# Designing a minibinder for the four-helix bundle copper-binding protein of Christiangramia forsetii

Target sequence: MRNEKLITALGNCINHCNYCADACLGEDDVQKMVKCIRLDRICAEACAALNQILAVDGAEVTGLVKYCKEICRKCADECSKHETQHCKDCAKACEECERACEEFLA

Starting binder: MSEEEFEALAEIQLSNIKQYIETAKPKLEDKGLSKEQIKELFEEILEDIGVILIFVADDDEDVEIVEERVKEVIEEKLS

In silico complex, binder last:
Amino acid sequence: MRNEKLITALGNCINHCNYCADACLGEDDVQKMVKCIRLDRICAEACAALNQILAVDGAEVTGLVKYCKEICRKCADECSKHETQHCKDCAKACEECERACEEFLA
Amino acid sequence: MSEEEFEALAEIQLSNIKQYIETAKPKLEDKGLSKEQIKELFEEILEDIGVILIFVADDDEDVEIVEERVKEVIEEKLS
Repeated sequence: MRNEKLITALGNCINHCNYCADACLGEDDVQKMVKCIRLDRICAEACAALNQILAVDGAEVTGLVKYCKEICRKCADECSKHETQHCKDCAKACEECERACEEFLA
Repeated sequence: MSEEEFEALAEIQLSNIKQYIETAKPKLEDKGLSKEQIKELFEEILEDIGVILIFVADDDEDVEIVEERVKEVIEEKLS
């Protein structure tokens, strides 16, 4: 599959970010999780859009890949501040996705 | 990307976030967030979805459509 490594990382990142955003809504102190929720949703939506466009041969994606790389990094940094399993798993998925974006851009 | 493919992507992205707002908003209210906090959160998300869609837009007309659609969702869901 064309761009399989990046597409796979995006899919994993989408799943973890959406799960994490929902799990954050269930936490006792949601006020502390607002930034995490925001970045999770933005990251999931950016990765989903890029994933769909990568299936189109010949599409120009460089700008969106750079945006996804940046959002994945921001999301990973924010999720890493929290000790819950869903945040730890999401941070790891976002770091892997950031690396996949960086390798695509290299 | 064809005009039809762009419009379908935009509709999917905006429909997903509208559904998320409907399910998340009452949970955030139950946890004590103010209406202003909730509005700010989702406005920020919607603005960034607009940015995402502009990366795939082919021309100024598509950009105007995205900006108008984002504004409509804000008015519909966050007023």

Every structure here, and every gain, loss or tie, is a computational estimate rather than a measurement.

## 1. Y20F

What happens when Tyr20, in the binder's first helix, loses its hydroxyl?

Prediction: Y20F outperforms the starting design in silico by a wide margin. Phe20 keeps tyrosine's contacts with target Leu25 and Arg41 and adds Ile37, while binder Ile17 comes to rest against target Glu45. A purely nonpolar ring probably suits this patch of aliphatic side chains better. This variant becomes the reference.

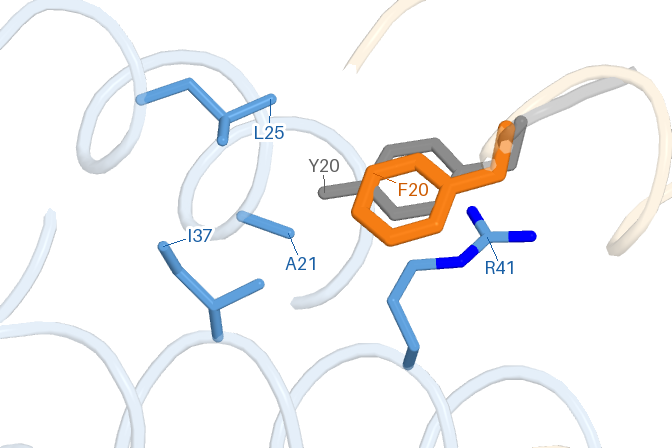
Y20F beside target Ala21, Leu25, Ile37 and Arg41, with the old side chain gray, the new one orange and target residues blue. The close-ups each come from a single predicted structure, whose polar contacts are dashed; the description keeps to bonds found in a majority of the models.

## 2. L33F

How does an aromatic ring fare in place of Leu33, in the binder's loop?

Prediction: With L33F, predicted affinity falls sharply. Leucine touches target Gln31, and phenylalanine adds Val30. Farther away, however, binder Gln13 loses its hydrogen bonds to target Glu45, and binder Ile17 leaves that residue too. The bulkier ring may shift the whole binder, so an extra local contact need not be a net gain.

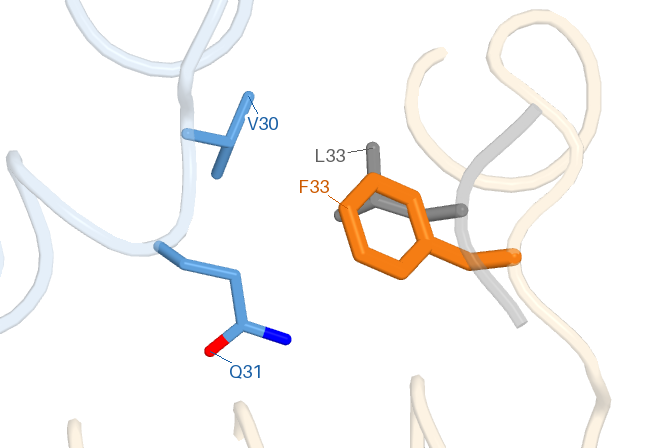
L33F near target Val30 and Gln31, with the old binder overlaid on the new pose.

## 3. L41V

What does shortening Leu41, in the binder's second helix, do?

Prediction: Predicted binding is much weaker with L41V. Leucine spans target Val34 and Arg38, whereas valine reaches only Val34. Binder Leu9 also leaves target Ala49. The long stem of an arginine is a useful packing surface, and valine appears too short to use it.

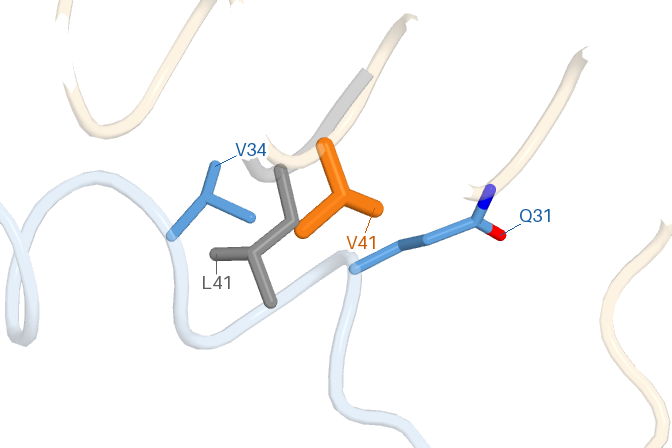
L41V near target Gln31 and Val34, with the old binder overlaid on the new pose.

## 4. L41I

And if binder position 41 takes isoleucine, an isomer of leucine?

Prediction: L41I underperforms heavily in silico. Ile41 lies against target Gln31 and Val34 but, like valine, loses Arg38. Both replacements branch next to the backbone, which suggests that shape matters here as well as size. Leu41 stays.

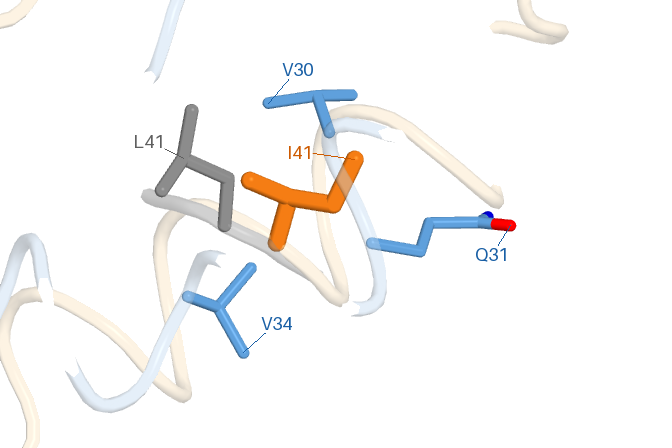
L41I near target Val30, Gln31 and Val34, with the old binder overlaid on the new pose.

## 5. F55Y

What comes of adding a hydroxyl to Phe55, late in the binder's second helix?

Prediction: F55Y leaves predicted affinity about level. Either ring covers target Gly63, Leu64 and Tyr67, and the hydroxyl makes no new hydrogen bond to the target. The ring seems to do the work, and the reference keeps Phe55.

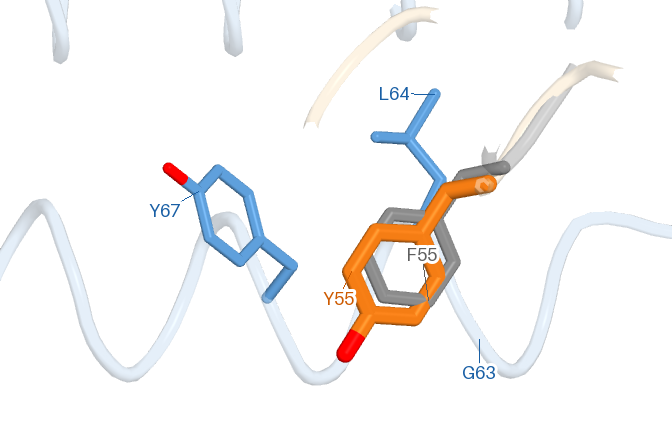
F55Y beside target Gly63, Leu64 and Tyr67.

## 6. N16S

How does serine compare with Asn16 in the binder's first helix?

Prediction: Predicted binding is essentially unchanged by N16S. Asparagine only grazes target Arg41 and Glu45, while serine hydrogen-bonds to both. Such bonds may do little more than replace those these groups make with water. The mutation is set aside.

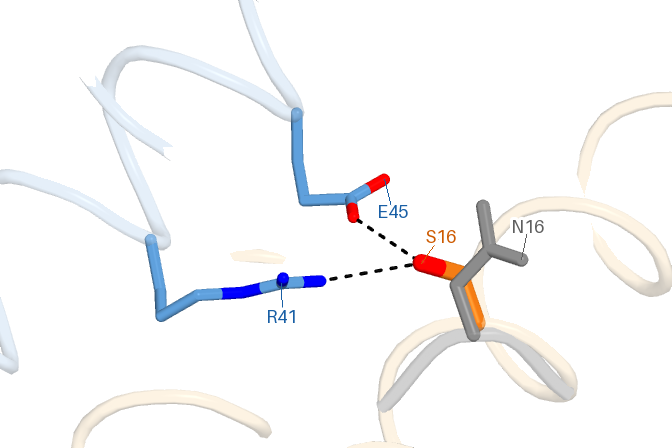
N16S beside target Arg41 and Glu45.

## 7. L9V, I17M and I52V

What follows from exchanging three hydrophobic residues across the binder's two main helices?

Prediction: Predicted affinity is far lower with L9V, I17M and I52V. Position 9 trades target Ala49 for Gln52, and Met17 adds target Arg41 to its Glu45 contact. Val52 keeps target Ala46 and Tyr67 but loses Glu45, and binder Gln13 loses a hydrogen bond to that glutamate. A looser hold around Glu45 is a plausible cause, though no single mutation can be blamed.

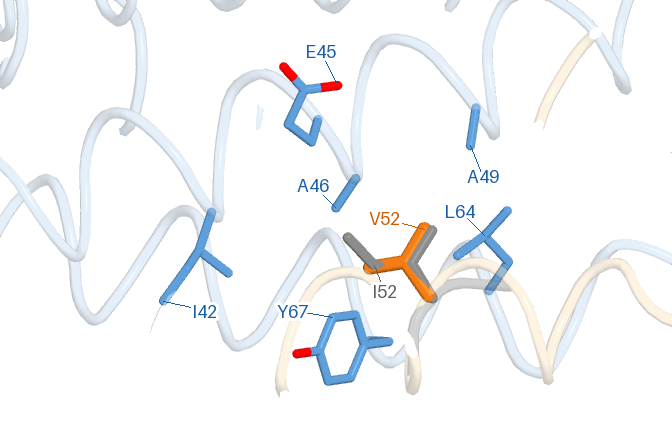
I52V amid target Ile42, Glu45, Ala46, Ala49, Leu64 and Tyr67.

## 8. N16S, D48E and F55Y

What if N16S and F55Y are combined with a longer acid at position 48, in the binder's second helix?

Prediction: With N16S, D48E and F55Y, predicted affinity rises. Asp48 touches only target Ile42, while Glu48 also packs against target Tyr67 and hydrogen-bonds to it. Ser16 again bonds to target Arg41 and Glu45, and Tyr55 keeps the ring's contacts, although binder Leu41 slips off target Val34.

Since N16S and F55Y are each neutral alone, glutamate's extra reach is the likeliest explanation, but it may depend on the other two. All three mutations enter the reference.

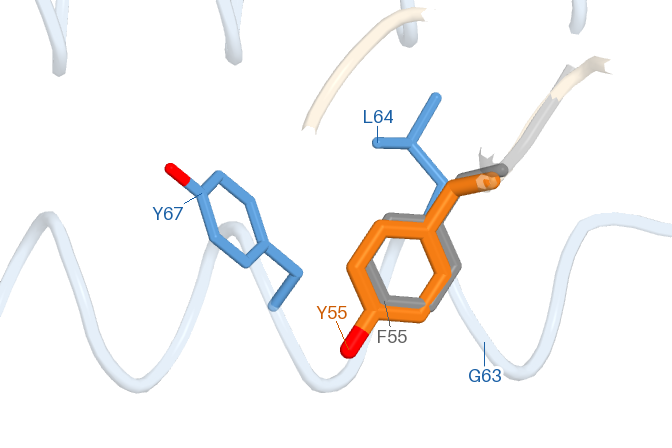
F55Y against target Gly63, Leu64 and Tyr67.

## 9. K27R, L41F and I52V

How do larger side chains at binder positions 27 and 41 combine with a smaller one at 52?

Prediction: The K27R, L41F and I52V variant underperforms in silico. Arg27 keeps lysine's salt bridge to target Asp22 and adds a hydrogen bond to its backbone. Phe41 extends from target Arg38 to Val34 and Ile37. Meanwhile, binder Phe20 loses target Ile37, and Val52 loses target Glu45. The new ring may compete with Phe20, but the effects cannot be separated.

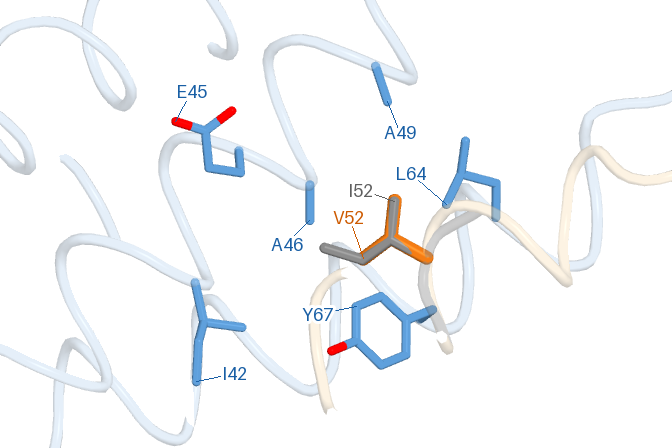
I52V with target Ile42, Glu45, Ala46, Ala49, Leu64 and Tyr67 around it.

## 10. M1D

What is the effect of a negative charge on the binder's first residue?

Prediction: M1D makes predicted binding far weaker. Met1 merely brushes target Ile53, and Asp1 has no lasting target contact. Elsewhere, binder Ile17 leaves target Glu45 and binder Lys27 leaves target Leu25. The pose seems to shift, but the local contacts do not explain so large a drop.

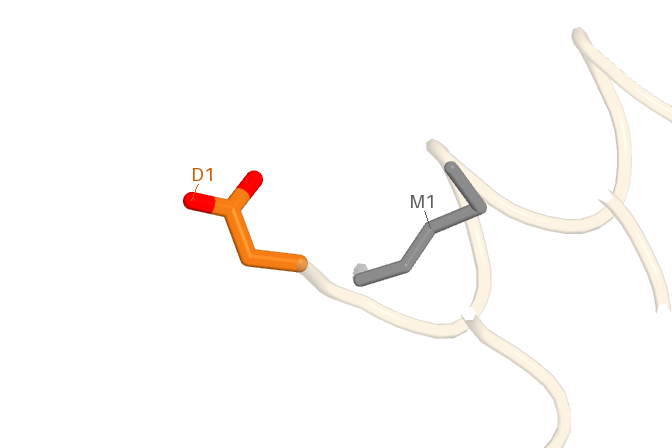
M1D, with the old binder overlaid on the new pose and no target residue near enough to draw.

## 11. F20H

How does histidine compare with phenylalanine at binder position 20?

Prediction: Predicted affinity is lower with F20H. The smaller, more polar ring keeps target Arg41 but gives up Leu25 and Ile37, and binder Ser16 loses its hydrogen bond to Arg41. Taken with the tyrosine comparison, this suggests a site that prefers a nonpolar ring.

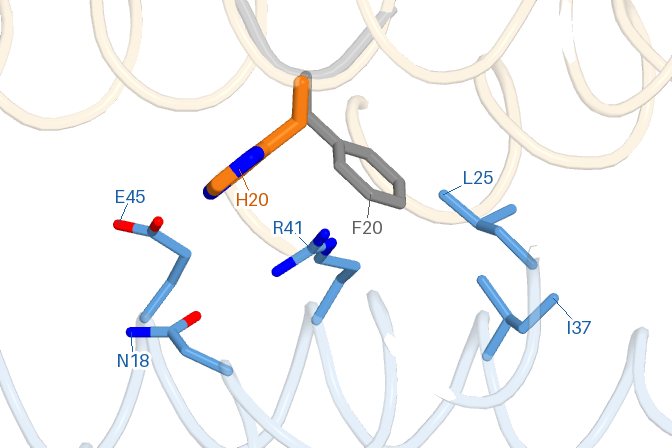
F20H near target Asn18, Leu25, Ile37, Arg41 and Glu45.

## 12. A24Q, L41F and Y55A

What happens when binder positions 24 and 41 grow while 55 shrinks?

Prediction: Together, A24Q, L41F and Y55A underperform severely in silico. Gln24 touches target Leu25 as alanine does, and Phe41 again adds target Val34 and Ile37. Ala55 no longer holds target Gly63, Leu64 or Tyr67, and binder Gln13 loses its hydrogen bonds to target Glu45. Removing the ring at 55 is a likely contributor, though it is not tested alone.

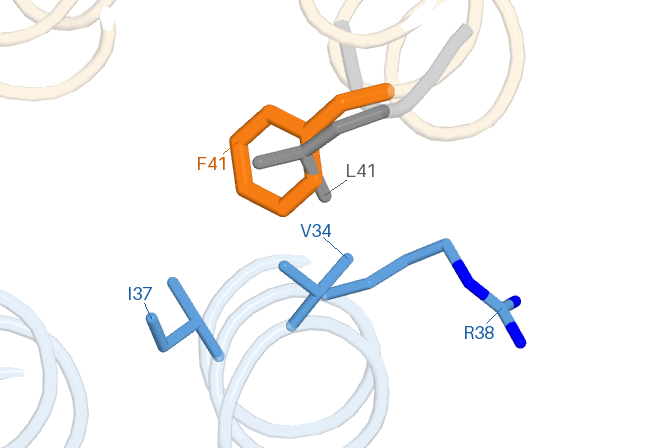
L41F beside target Val34, Ile37 and Arg38.

## 13. Q37E, I45L and I52V

How do three swaps between similar side chains in the binder's second helix add up?

Prediction: Predicted affinity falls steeply with Q37E, I45L and I52V. Glu37 loses glutamine's hydrogen bond to target Gln31. Leu45 keeps target Arg41 but trades Arg38 for Ile42, and Val52 loses target Glu45. Binder Glu44 also stops packing against Arg38, so reduced coverage of that arginine may be part of the cost.

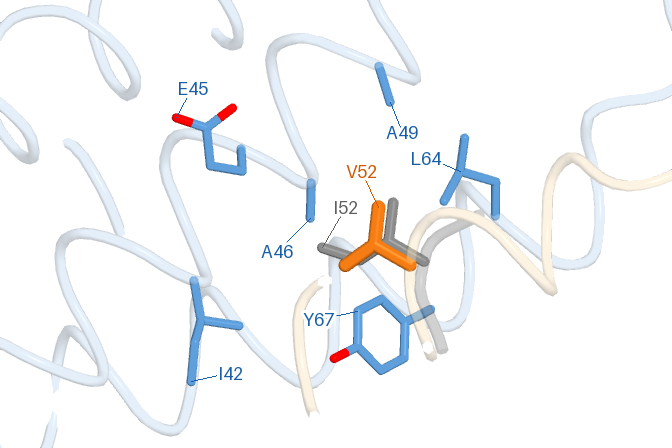
I52V near target Ile42, Glu45, Ala46, Ala49, Leu64 and Tyr67.

## 14. K31E, I49R and V56I

What results from reversing the charge at binder position 31, adding one at 49 and enlarging 56?

Prediction: With K31E, I49R and V56I, predicted binding is much weaker. In the reference, Lys31 hydrogen-bonds to the backbone of target Glu27, Ile49 rests on target Glu45, and Val56 on target Ile53. The variant cannot be placed reliably, so its contacts are unknown. Repulsion between binder Glu31 and target Glu27 and Asp28 is one possibility, and crowding by binder Arg49 is another.

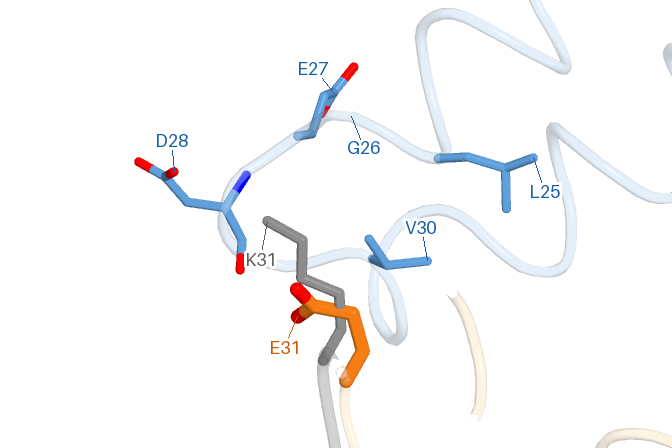
K31E near target Leu25, Gly26, Glu27, Asp28 and Val30.

## 15. Q37N

What does shortening the amide side chain of binder Gln37 do?

Prediction: Q37N roughly ties with the reference in silico. Asn37 loses the hydrogen bond to target Gln31, while binder Leu28 picks up target Val30. That bond appears dispensable, so its loss alone probably does not explain variant 13. Gln37 stays.

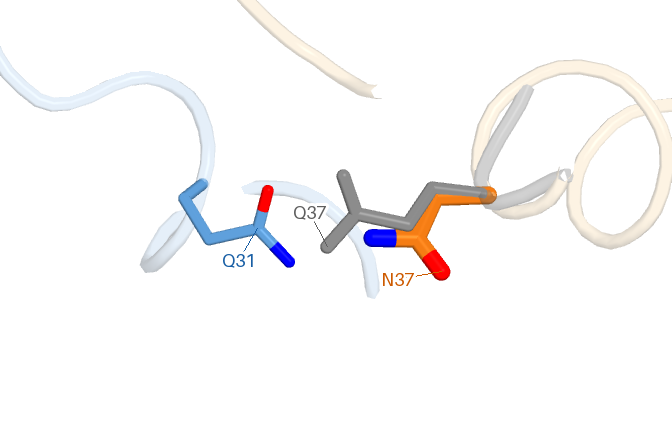
Q37N beside target Gln31.

## 16. L9V, L33F and I52V

How do valines at binder positions 9 and 52 fare alongside phenylalanine in the loop?

Prediction: Predicted affinity is lower for L9V, L33F and I52V together. Position 9 hardly meets the target before or after. Phe33 adds target Val30 and Val34 to Gln31, while Val52 again loses target Glu45. Each variant containing I52V has underperformed, which casts suspicion on it without isolating it.

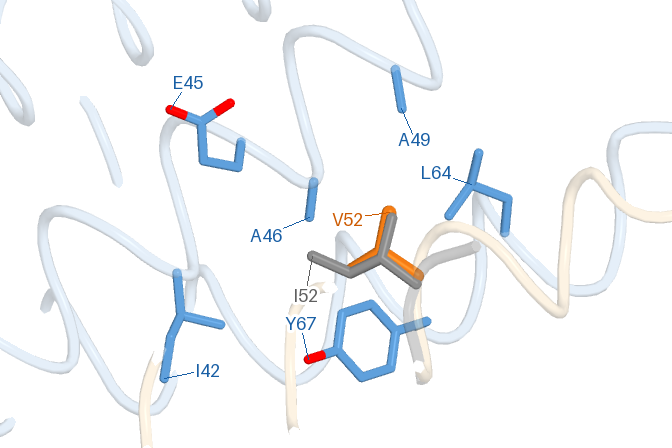
I52V among target Ile42, Glu45, Ala46, Ala49, Leu64 and Tyr67.

## 17. A24W, L33V and E48R

What about a large ring at binder position 24, a smaller residue at 33 and a positive charge at 48?

Prediction: A24W, L33V and E48R send predicted affinity sharply down, and no trustworthy binding arrangement emerges. Tryptophan may not fit where Ala24 meets target Leu25, and valine may fall short of target Gln31. Arginine cannot accept a hydrogen bond from target Tyr67 as Glu48 can. These explanations remain conjecture.

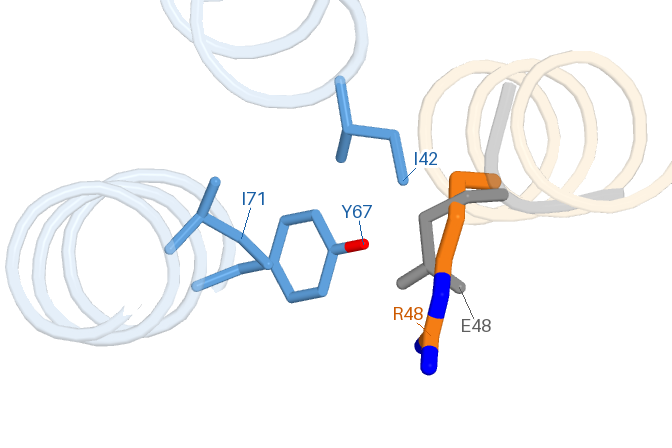
E48R near target Ile42, Tyr67 and Ile71.

## What this target wants from a binder

The best design is variant 8, which carries N16S, Y20F, D48E and F55Y. Its predicted binding is far stronger than the starting design's, and its interface is modelled with confidence.

Final binder: MSEEEFEALAEIQLSSIKQFIETAKPKLEDKGLSKEQIKELFEEILEEIGVILIYVADDDEDVEIVEERVKEVIEEKLS

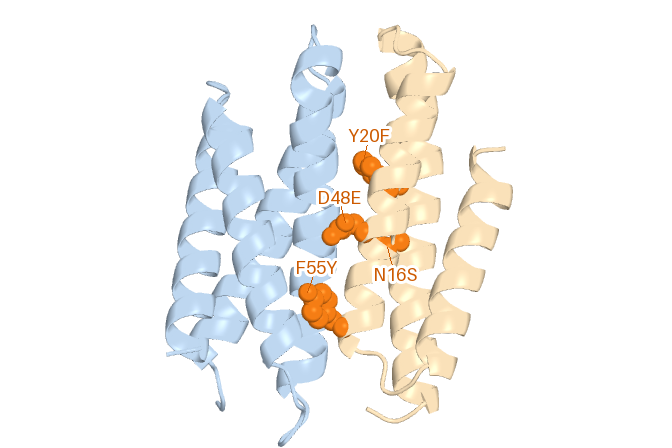
The final complex, with the target pale blue, the binder pale orange and the side chains that differ from the start as orange spheres.

The predictions most clearly favor phenylalanine at binder position 20, against target Leu25, Ile37 and Arg41, and leucine at 41, against target Arg38. Around target Tyr67, they favor glutamate at 48, isoleucine at 52 and either aromatic ring tested at 55, although the case for these rests largely on combined mutations.

The best model also surrounds target Glu45 with hydrogen bonds from binder Gln13 and Ser16 and packing from binder Ile17, Ile49 and Ile52. Binder Lys27 and Glu44 form salt bridges to target Asp22 and Arg38, respectively.

The predictions argue against polar rings at binder position 20, valine or isoleucine at 41, phenylalanine at 33 and aspartate at 1. More tentatively, they discourage shrinking 52 or 55. Many weaker predicted binders gain contacts somewhere while loosening their hold on target Glu45 or Arg38, so judge each mutation across the whole interface.